# Designing a minibinder against a bacterial YdhG-like domain-containing protein

The target is a YdhG-like domain-containing protein from bacteria.

Target sequence: MPEKKPTKDPAAAVVEKIASYPAPYDAVGKRLHEVILEAAPELQPRLFYGMPGYAKGKGPILCHFIAEKYISFGLSEKANVVAGEGASDKLMPSGWFLTELDDATEKRISEIVRQAVQ

Starting binder: SSEGEADLTFLAGQLLARAEKRLGVDQYEISEEEAEEEMRELKRFIIALGKREGYPSDPSLLTYADIQAIIAKYADEISEKLREILERRRRRQ

The two are predicted to dock like this:
């Protein structure tokens, strides 16, 4: 039986990772985290290859992001649906770049996340 | 710079997520250390493919568009590499 190493609460690990991002993306990332969870409360945060990620329980990651000089935000679930069984990994979605979250951008992200969860 | 490194991590993560969903596995099934090793292996492979096309080996010197072009051109080889990584994970359980 493989043994998982003890870790912090997965949600706390995501919050810590976001806090480690260079300004202003510690603050923008914190707000993005809130927008995602407000849009889809059934998602739970966990690290995905060291990035903030969001999934229903132990299900596949539905969205994730990383920040440095901008935030790269992407949906994994919609990419897999489009790819289908016979498709290849020849074209990867680039996601969205964002540098700030104004009200219109938050609304757009909320709509994207709500649709991805459906 | 760290911009290229973050972009490579992001795009490699999307490749892994797609492959994990297709194979019915999840990064949750392995330790964070094992996940980091899988990510490093995939990034190294992509960098090596880029070098064939004359792209720099240092990921901080790659643009997002450079990385997308490498992935698009070598999609079949990357798909096989992803299968190798995830099948090795399955054998470990």
């Amino acid at each position: 039986m493989p043994e998982k190493k003890p870790t912090k609460d997965p949600a706390a690990a995501v919050v810590e990772k976001i806090a480690s991002y260079p300004a202003p993306y510690d603050a923008v990332g914190k707000r993005l985290h809130e927008v995602i969870l407000e849009a889809a409360p059934e998602l739970q945060p966990r690290l995905f290859y060291g990035m903030p990620g969001y999934a229903k329980g132990k299900g596949p990651i539905l969205c994730h992001f990383i920040a440095e000089k901008y935030i790269s935000f992407g949906l994994s679930e919609k990419a897999n649906v489009v790819a289908g069984e016979g498709a290849s990994d020849k074209l990867m979605p680039s996601g969205w770049f964002l540098t700030e979250l104004d009200d219109a951008t938050e609304k757009r992200i909320s709509e994207i996340v709500r649709q991805a969860v459906q | 710079s760290s911009e290229g490194e973050a972009d490579l991590t992001f795009l490699a993560g999307q490749l892994l997520a797609r492959a994990e969903k297709r194979l019915g596995v999840d990064q949750y099934e392995i330790s964070e250390e094992e996940a980091e090793e899988e990510m490093r292996e995939l990034k190294r492979f992509i960098i090596a493919l880029g070098k064939r096309e004359g792209y720099p080996s240092d990921p901080s010197l790659l643009t997002y568009a450079d990385i997308q072009a490498i992935i698009a051109k070598y999609a079949d080889e990357i798909s096989e590499k992803l299968r190798e990584i995830l099948e090795r994970r399955r054998r470990r359980q």

Every structure here is generated by a model, and every effect on binding is predicted from those structures, not measured.

## 1. p.Phe10Ser

The binder's Phe10, on its first helix, lies across target strand residues His64, Ile66, Ser72, Phe73 and Gly74. Can serine do that job?

By the model, the variant is far less likely to bind, so the starting design remains the current lead. Ser10 only grazes the strands, probably being too small to cover them.

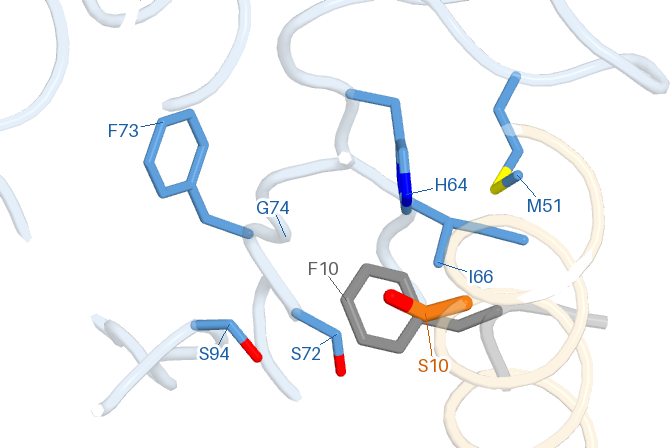
The p.Phe10Ser site, with the old side chain gray, the new one orange and target residues, including His64, Ile66 and Phe73, blue. Throughout, dashed lines are the polar contacts of just the one model drawn; the discussion ignores those that don't recur across predictions.

## 2. p.Phe10Val

What if nonpolar valine takes the ring's place on those strands?

Predicted binding becomes less likely, and the swap is dropped. The binder shifts, and Val10 rests only on target Ile66. Hydrophobicity without reach seems insufficient.

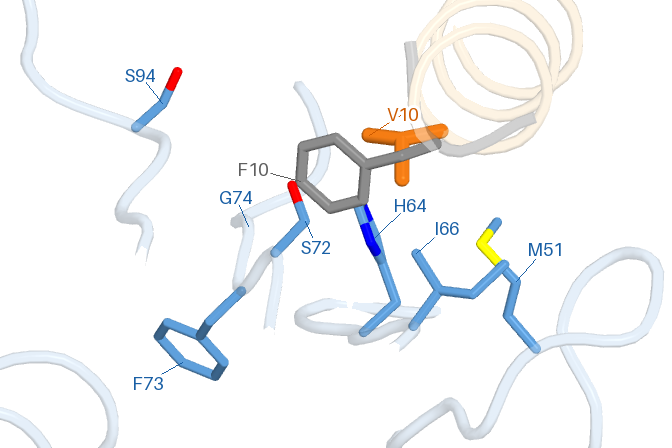
The p.Phe10Val swap beside target His64, Ile66 and Ser72.

## 3. p.Arg18Trp

Binder Arg18 leans on target Asn80 and hydrogen-bonds to the backbone of Leu91. How does tryptophan compare?

The model rates it less likely to bind, so arginine stays. Trp18 rests on Leu91 without the hydrogen bond. A flexible, polar side chain may suit this edge better.

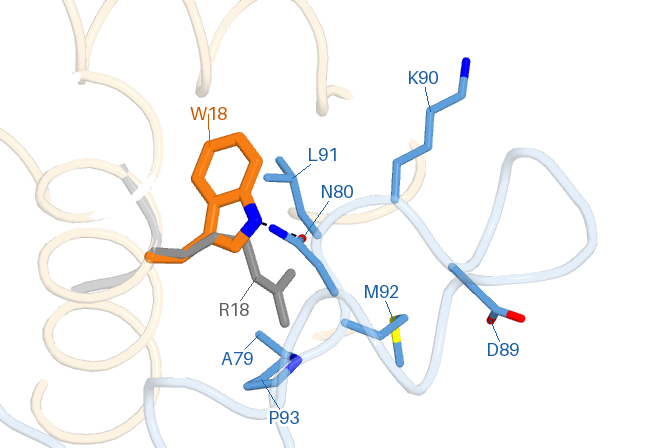
The p.Arg18Trp swap near target Asn80, Leu91 and Met92.

## 4. p.Leu16Asn and p.Glu20Asp

Binder Leu16 and Glu20 both touch the target's loop residue Tyr49, Glu20 also through a hydrogen bond. What do asparagine and aspartate make of it?

The pair is rejected as far less likely to bind in the model. The binder shifts, and Asn16 hydrogen-bonds to Tyr49 while the shorter Asp20 loses steady contact. Lost nonpolar cover, lost reach or both could be responsible.

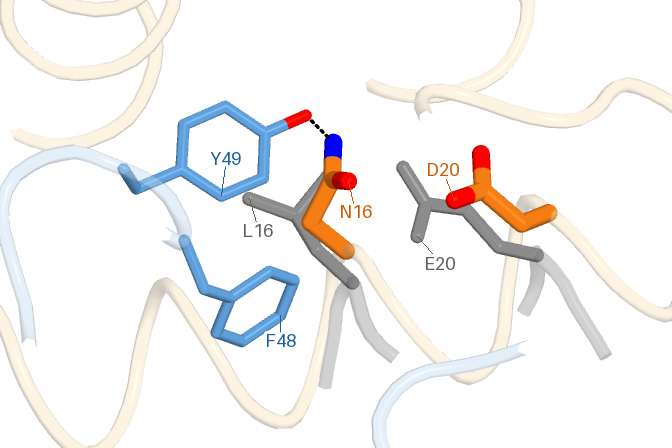
The p.Leu16Asn and p.Glu20Asp swaps beside target Phe48 and Tyr49.

## 5. p.Ile71Leu

On the binder's third helix, Ile71 touches target Met92. Does moving its branch point matter?

The design is about as likely to bind, by the model, and the current lead stands. The binder shifts and Leu71 has no steady target contact, suggesting that this contact contributes little.

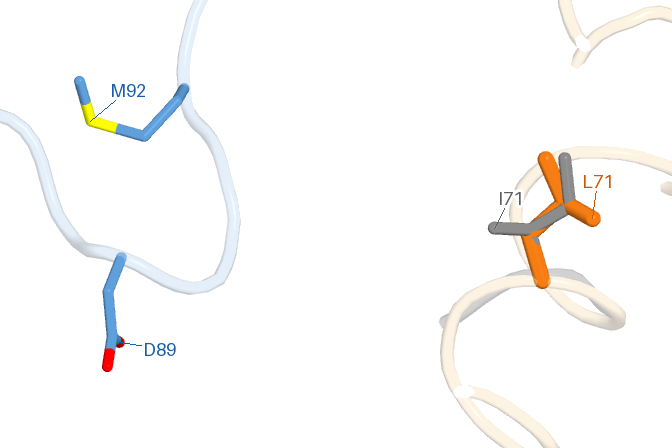
The p.Ile71Leu swap near target Asp89 and Met92.

## 6. p.Phe10Leu

Binder Phe10 spans the target's strands from His64 to Gly74. Can leucine stand in?

Binding is predicted to be less likely, so phenylalanine remains. Like valine, Leu10 keeps only target Ile66 as the binder shifts. Its branched tip probably cannot match a flat ring's coverage.

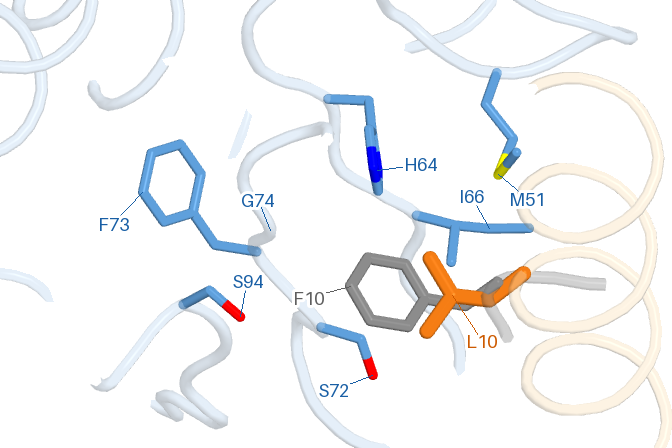
The p.Phe10Leu swap beside target Ile66, Phe73 and Gly74.

## 7. p.Phe10Lys

How would long, charged lysine fare on the same strand surface?

It too is less likely to bind in the model and is discarded. With the binder shifted, Lys10 reaches target His64, Ile66 and Ser72 but misses Phe73 and Gly74. Length apparently cannot replace breadth.

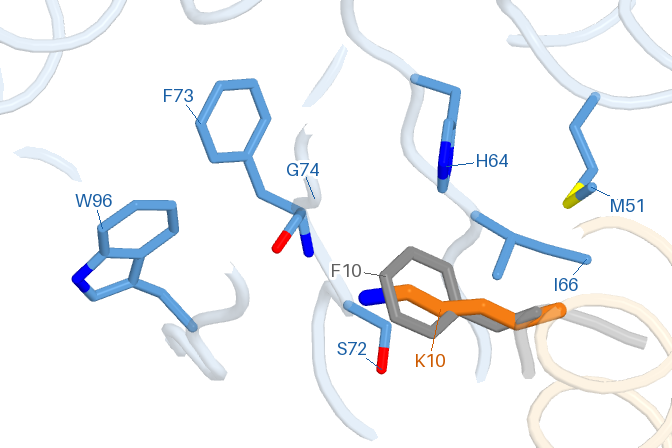
The p.Phe10Lys swap beside target His64, Ile66 and Ser72.

## 8. p.Ala6Ser and p.Arg18Phe

Binder Ala6 sits against target Ile66, while Arg18 meets Asn80 and the Leu91 backbone. What happens with serine and phenylalanine there?

The modelled likelihood of binding falls sharply, and neither is kept. The binder shifts, Ser6 trades Ile66 for a hydrogen bond to target Glu68, and Phe18 rests on Glu77. Losing arginine may hurt, as in step 3, but serine could share the blame.

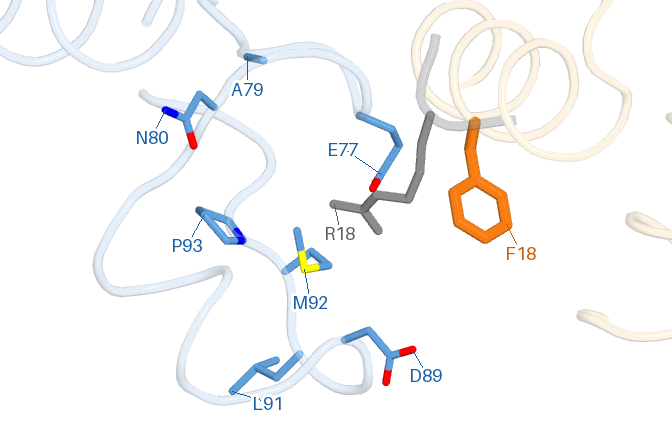
The p.Arg18Phe swap near target Glu77, Asn80 and Leu91.

## 9. p.Glu3Gln

Binder Glu3 touches the target loop at Lys69 and Tyr70, hydrogen-bonding to the tyrosine. What does its neutral amide counterpart do?

This design is more likely to bind, by the model, and becomes the current lead. Gln3 hydrogen-bonds to the backbone of both residues. Further along the helix, new bonds join binder Asp7 to target Ser72 and the binder's Phe10 backbone to target His64. An amide can donate hydrogen bonds, and shedding negative charge near target Glu68 may also help.

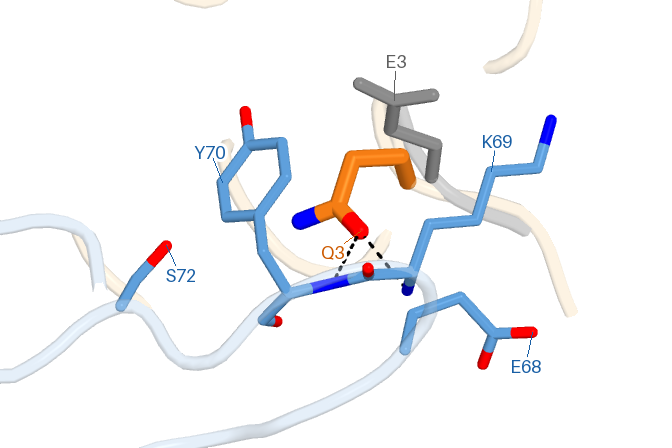
The p.Glu3Gln swap beside target Glu68, Lys69 and Tyr70.

## 10. p.Ser2His and p.Gln14Lys

In the current lead, Ser2 brushes target Glu68, while Gln14 touches His64 and hydrogen-bonds to Leu75 and Ser94. Do histidine and lysine change the picture?

The predicted likelihood of binding hardly moves, so neither is adopted. The binder shifts, His2 skims target Lys69 and Tyr70, and Lys14 retains the hydrogen bonds, which may explain the tolerance.

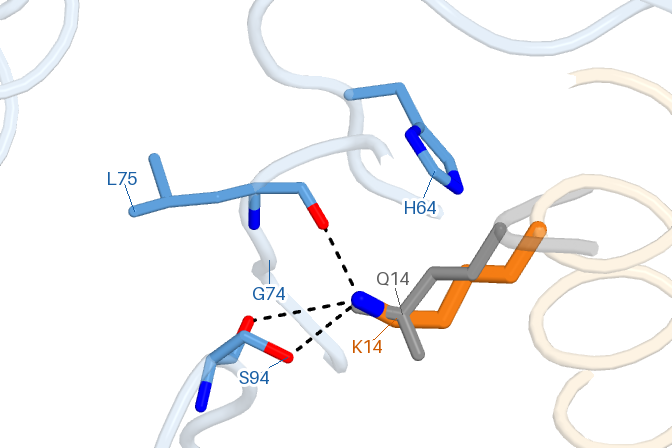
The p.Gln14Lys swap among target His64, Leu75 and Ser94.

## 11. p.Phe10Met and p.Tyr64Arg

Binder Phe10 covers the strands, and Tyr64, on the third helix, rests on target Phe97. What about methionine and arginine?

The model finds this pair less likely to bind, and it is set aside. In a shifted pose, Met10 gains target Met51 but misses Phe73 and Gly74, while Arg64 scarcely meets Phe97. Either loss could matter.

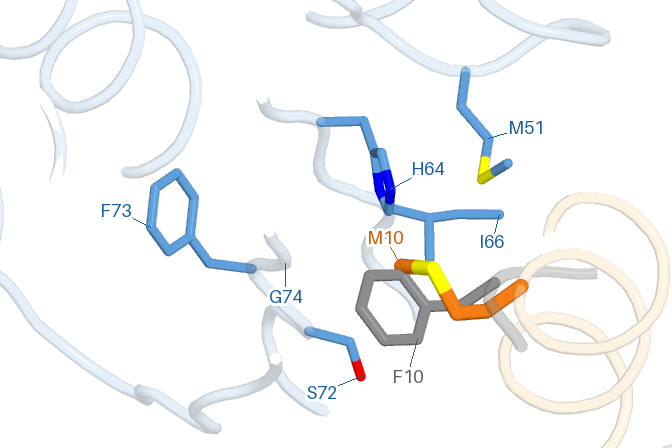
The p.Phe10Met swap beside target Met51, His64 and Ile66.

## 12. p.Gln3Leu and p.Tyr64Phe

Binder Gln3 bonds to the target's Lys69 and Tyr70 backbone, and Tyr64 meets Phe97. What if both become nonpolar?

Binding is less likely, by the model, so the current lead holds. Phe64 keeps its partner, while Leu3 touches target Glu68 and Lys69 without hydrogen bonds. That loss is a plausible cause, though this step does not isolate it.

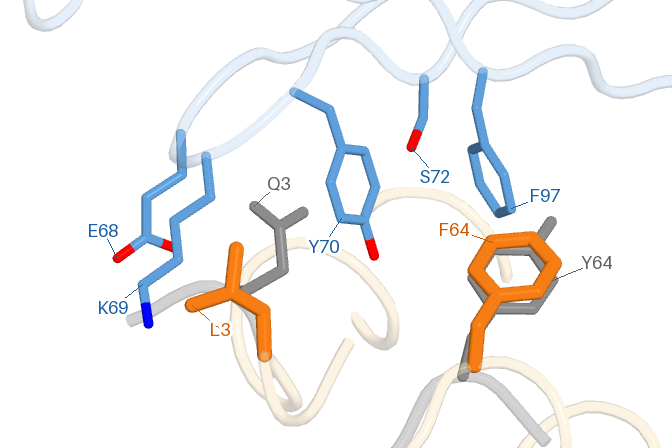
The p.Gln3Leu and p.Tyr64Phe swaps, with target Lys69, Tyr70 and Phe97.

## 13. p.Phe10Lys and p.Ala17Arg

Binder Phe10 lies on the strands, and Ala17 nestles against target Phe48 and Ser76. How are positive charges at both positions received?

The variant is predicted to be much less likely to bind and is dropped. The binder shifts, leaving Lys10 with only target Ser72, although Arg17 forms a salt bridge with Glu77. Lysine was already unfavorable alone, and arginine's share is unclear.

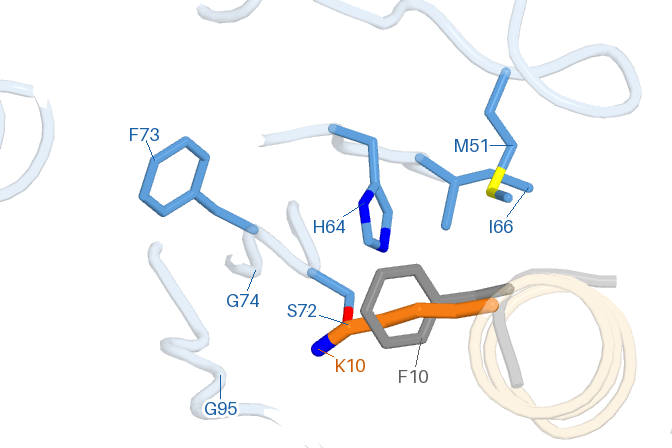
The p.Phe10Lys swap near target His64, Ile66 and Ser72.

## 14. p.Asp7Val

Binder Asp7 hydrogen-bonds to target Tyr70 and Ser72. Will similarly sized valine serve?

The model makes binding far less likely, and aspartate stays. Val7 hardly reaches either residue, and the binder's Phe10 backbone loses its bond to target His64. The target's hydroxyl groups probably need a polar partner.

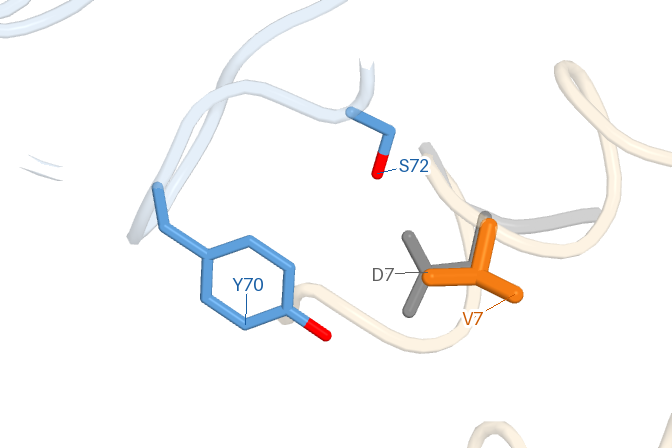
The p.Asp7Val swap beside target Tyr70 and Ser72.

## 15. p.Phe10Arg

Can arginine take over the binder ring's contacts with target His64, Ile66, Ser72, Phe73 and Gly74?

By the model, it is about equally likely to bind, and the current lead is retained. Arg10 touches all but Gly74, adds Met51, and hydrogen-bonds to His64 and Ser72. Its flat guanidinium group may supply the breadth that lysine lacks.

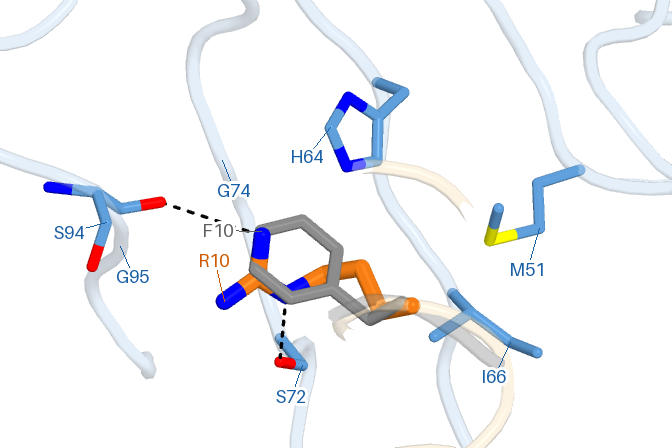
The p.Phe10Arg swap among target Met51, His64, Ile66 and Ser72.

## 16. p.Gln3Val and p.Ala17Asp

Binder Gln3 bonds to the target's Lys69 and Tyr70 backbone, while Ala17 touches Phe48 and Ser76. Where do valine and aspartate take the design?

Predicted binding is about as likely as before, and neither swap advances. Val3 merely touches Lys69, while Asp17 hydrogen-bonds to target Ser76 and the Glu77 backbone and forms a salt bridge with Lys78. Gains and losses may cancel.

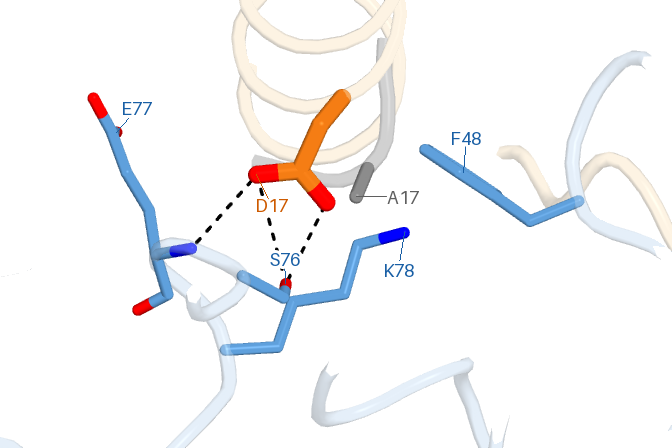
The p.Ala17Asp swap near target Ser76, Glu77 and Lys78.

## 17. p.Leu16Thr

Binder Leu16 lies against target Tyr49. Is threonine enough?

This design is far less likely to bind in the model, so leucine remains. Thr16 still touches Tyr49, but probably offers less nonpolar cover and favors a helix less. The same could apply to asparagine in step 4.

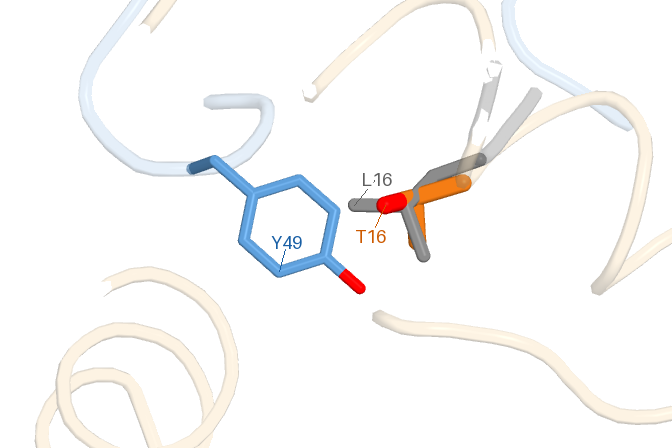
The p.Leu16Thr swap beside target Tyr49.

## 18. p.Ala35Ile

Ala35, on the binder's second helix, also meets target Tyr49. What does isoleucine's extra bulk bring?

The computed likelihood of binding drops steeply, and alanine stays. Ile35 touches Tyr49, but binder Gln27 loses target Phe48 and Tyr49, which suggests crowding.

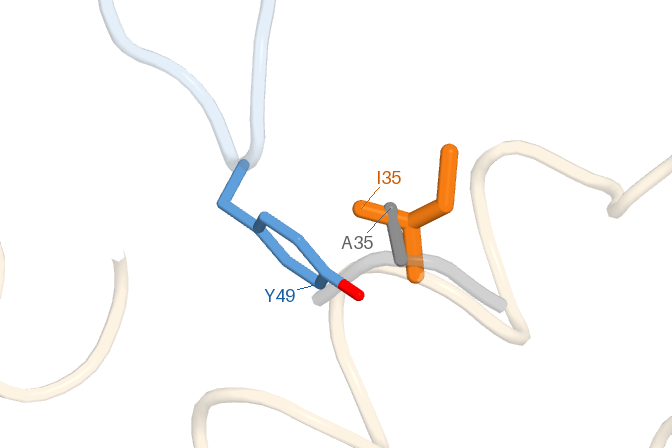
The p.Ala35Ile swap beside target Tyr49.

## 19. p.Thr9Ile and p.Tyr64Phe

Binder Thr9 rests on target Met51 and Ile66, and Tyr64 on Phe97. What follows when both lose their hydroxyl groups?

The model judges the design more likely to bind, making it the current lead. Both positions keep their partners, and binder Ala17 and Arg18 now touch target Glu77. Isoleucine plausibly suits its nonpolar neighbors, but neither swap is tested alone, so the credit belongs to the pair.

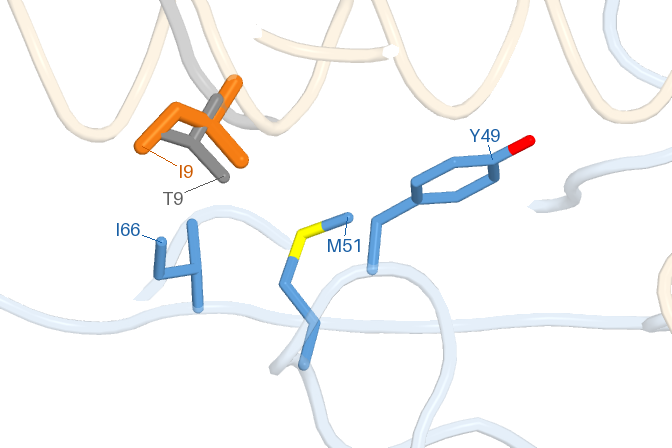
The p.Thr9Ile swap near target Met51 and Ile66.

## What this target wants

The best design carries p.Glu3Gln, p.Thr9Ile and p.Tyr64Phe. By the model, it is far more likely to bind than the starting design, and its interface is predicted with confidence.

Final binder: SSQGEADLIFLAGQLLARAEKRLGVDQYEISEEEAEEEMRELKRFIIALGKREGYPSDPSLLTFADIQAIIAKYADEISEKLREILERRRRRQ

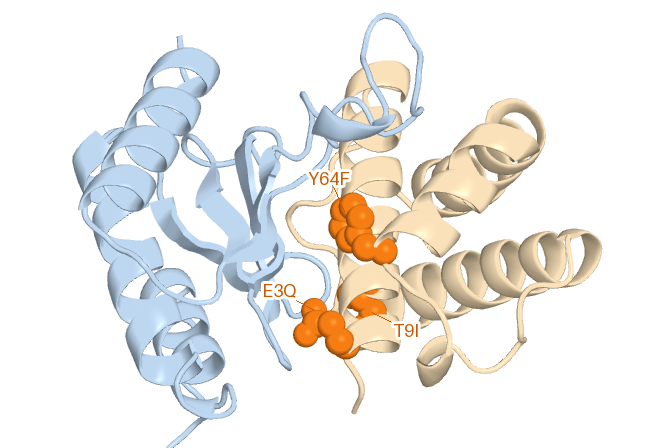
The final complex, with the target pale blue, the binder pale orange and side chains that differ from the start as orange spheres.

The predictions favor a first helix laid across the target's strands, with a broad, flat side chain at binder position 10. Phenylalanine fits and arginine roughly matches it, while small, branched or slender replacements fare worse. Binder Ile9 and Phe64 are favored together, meeting nonpolar target residues.

Around target Lys69, Tyr70 and Ser72, the model prefers hydrogen-bonding partners: binder Gln3 and Asp7. Around target Tyr49, it favors binder Leu16 and a small Ala35, with Glu20 supplying a hydrogen bond.

The predictions argue against a nonpolar residue at binder position 7, small polar ones at 16, aromatic rings at 18 and bulk at 35.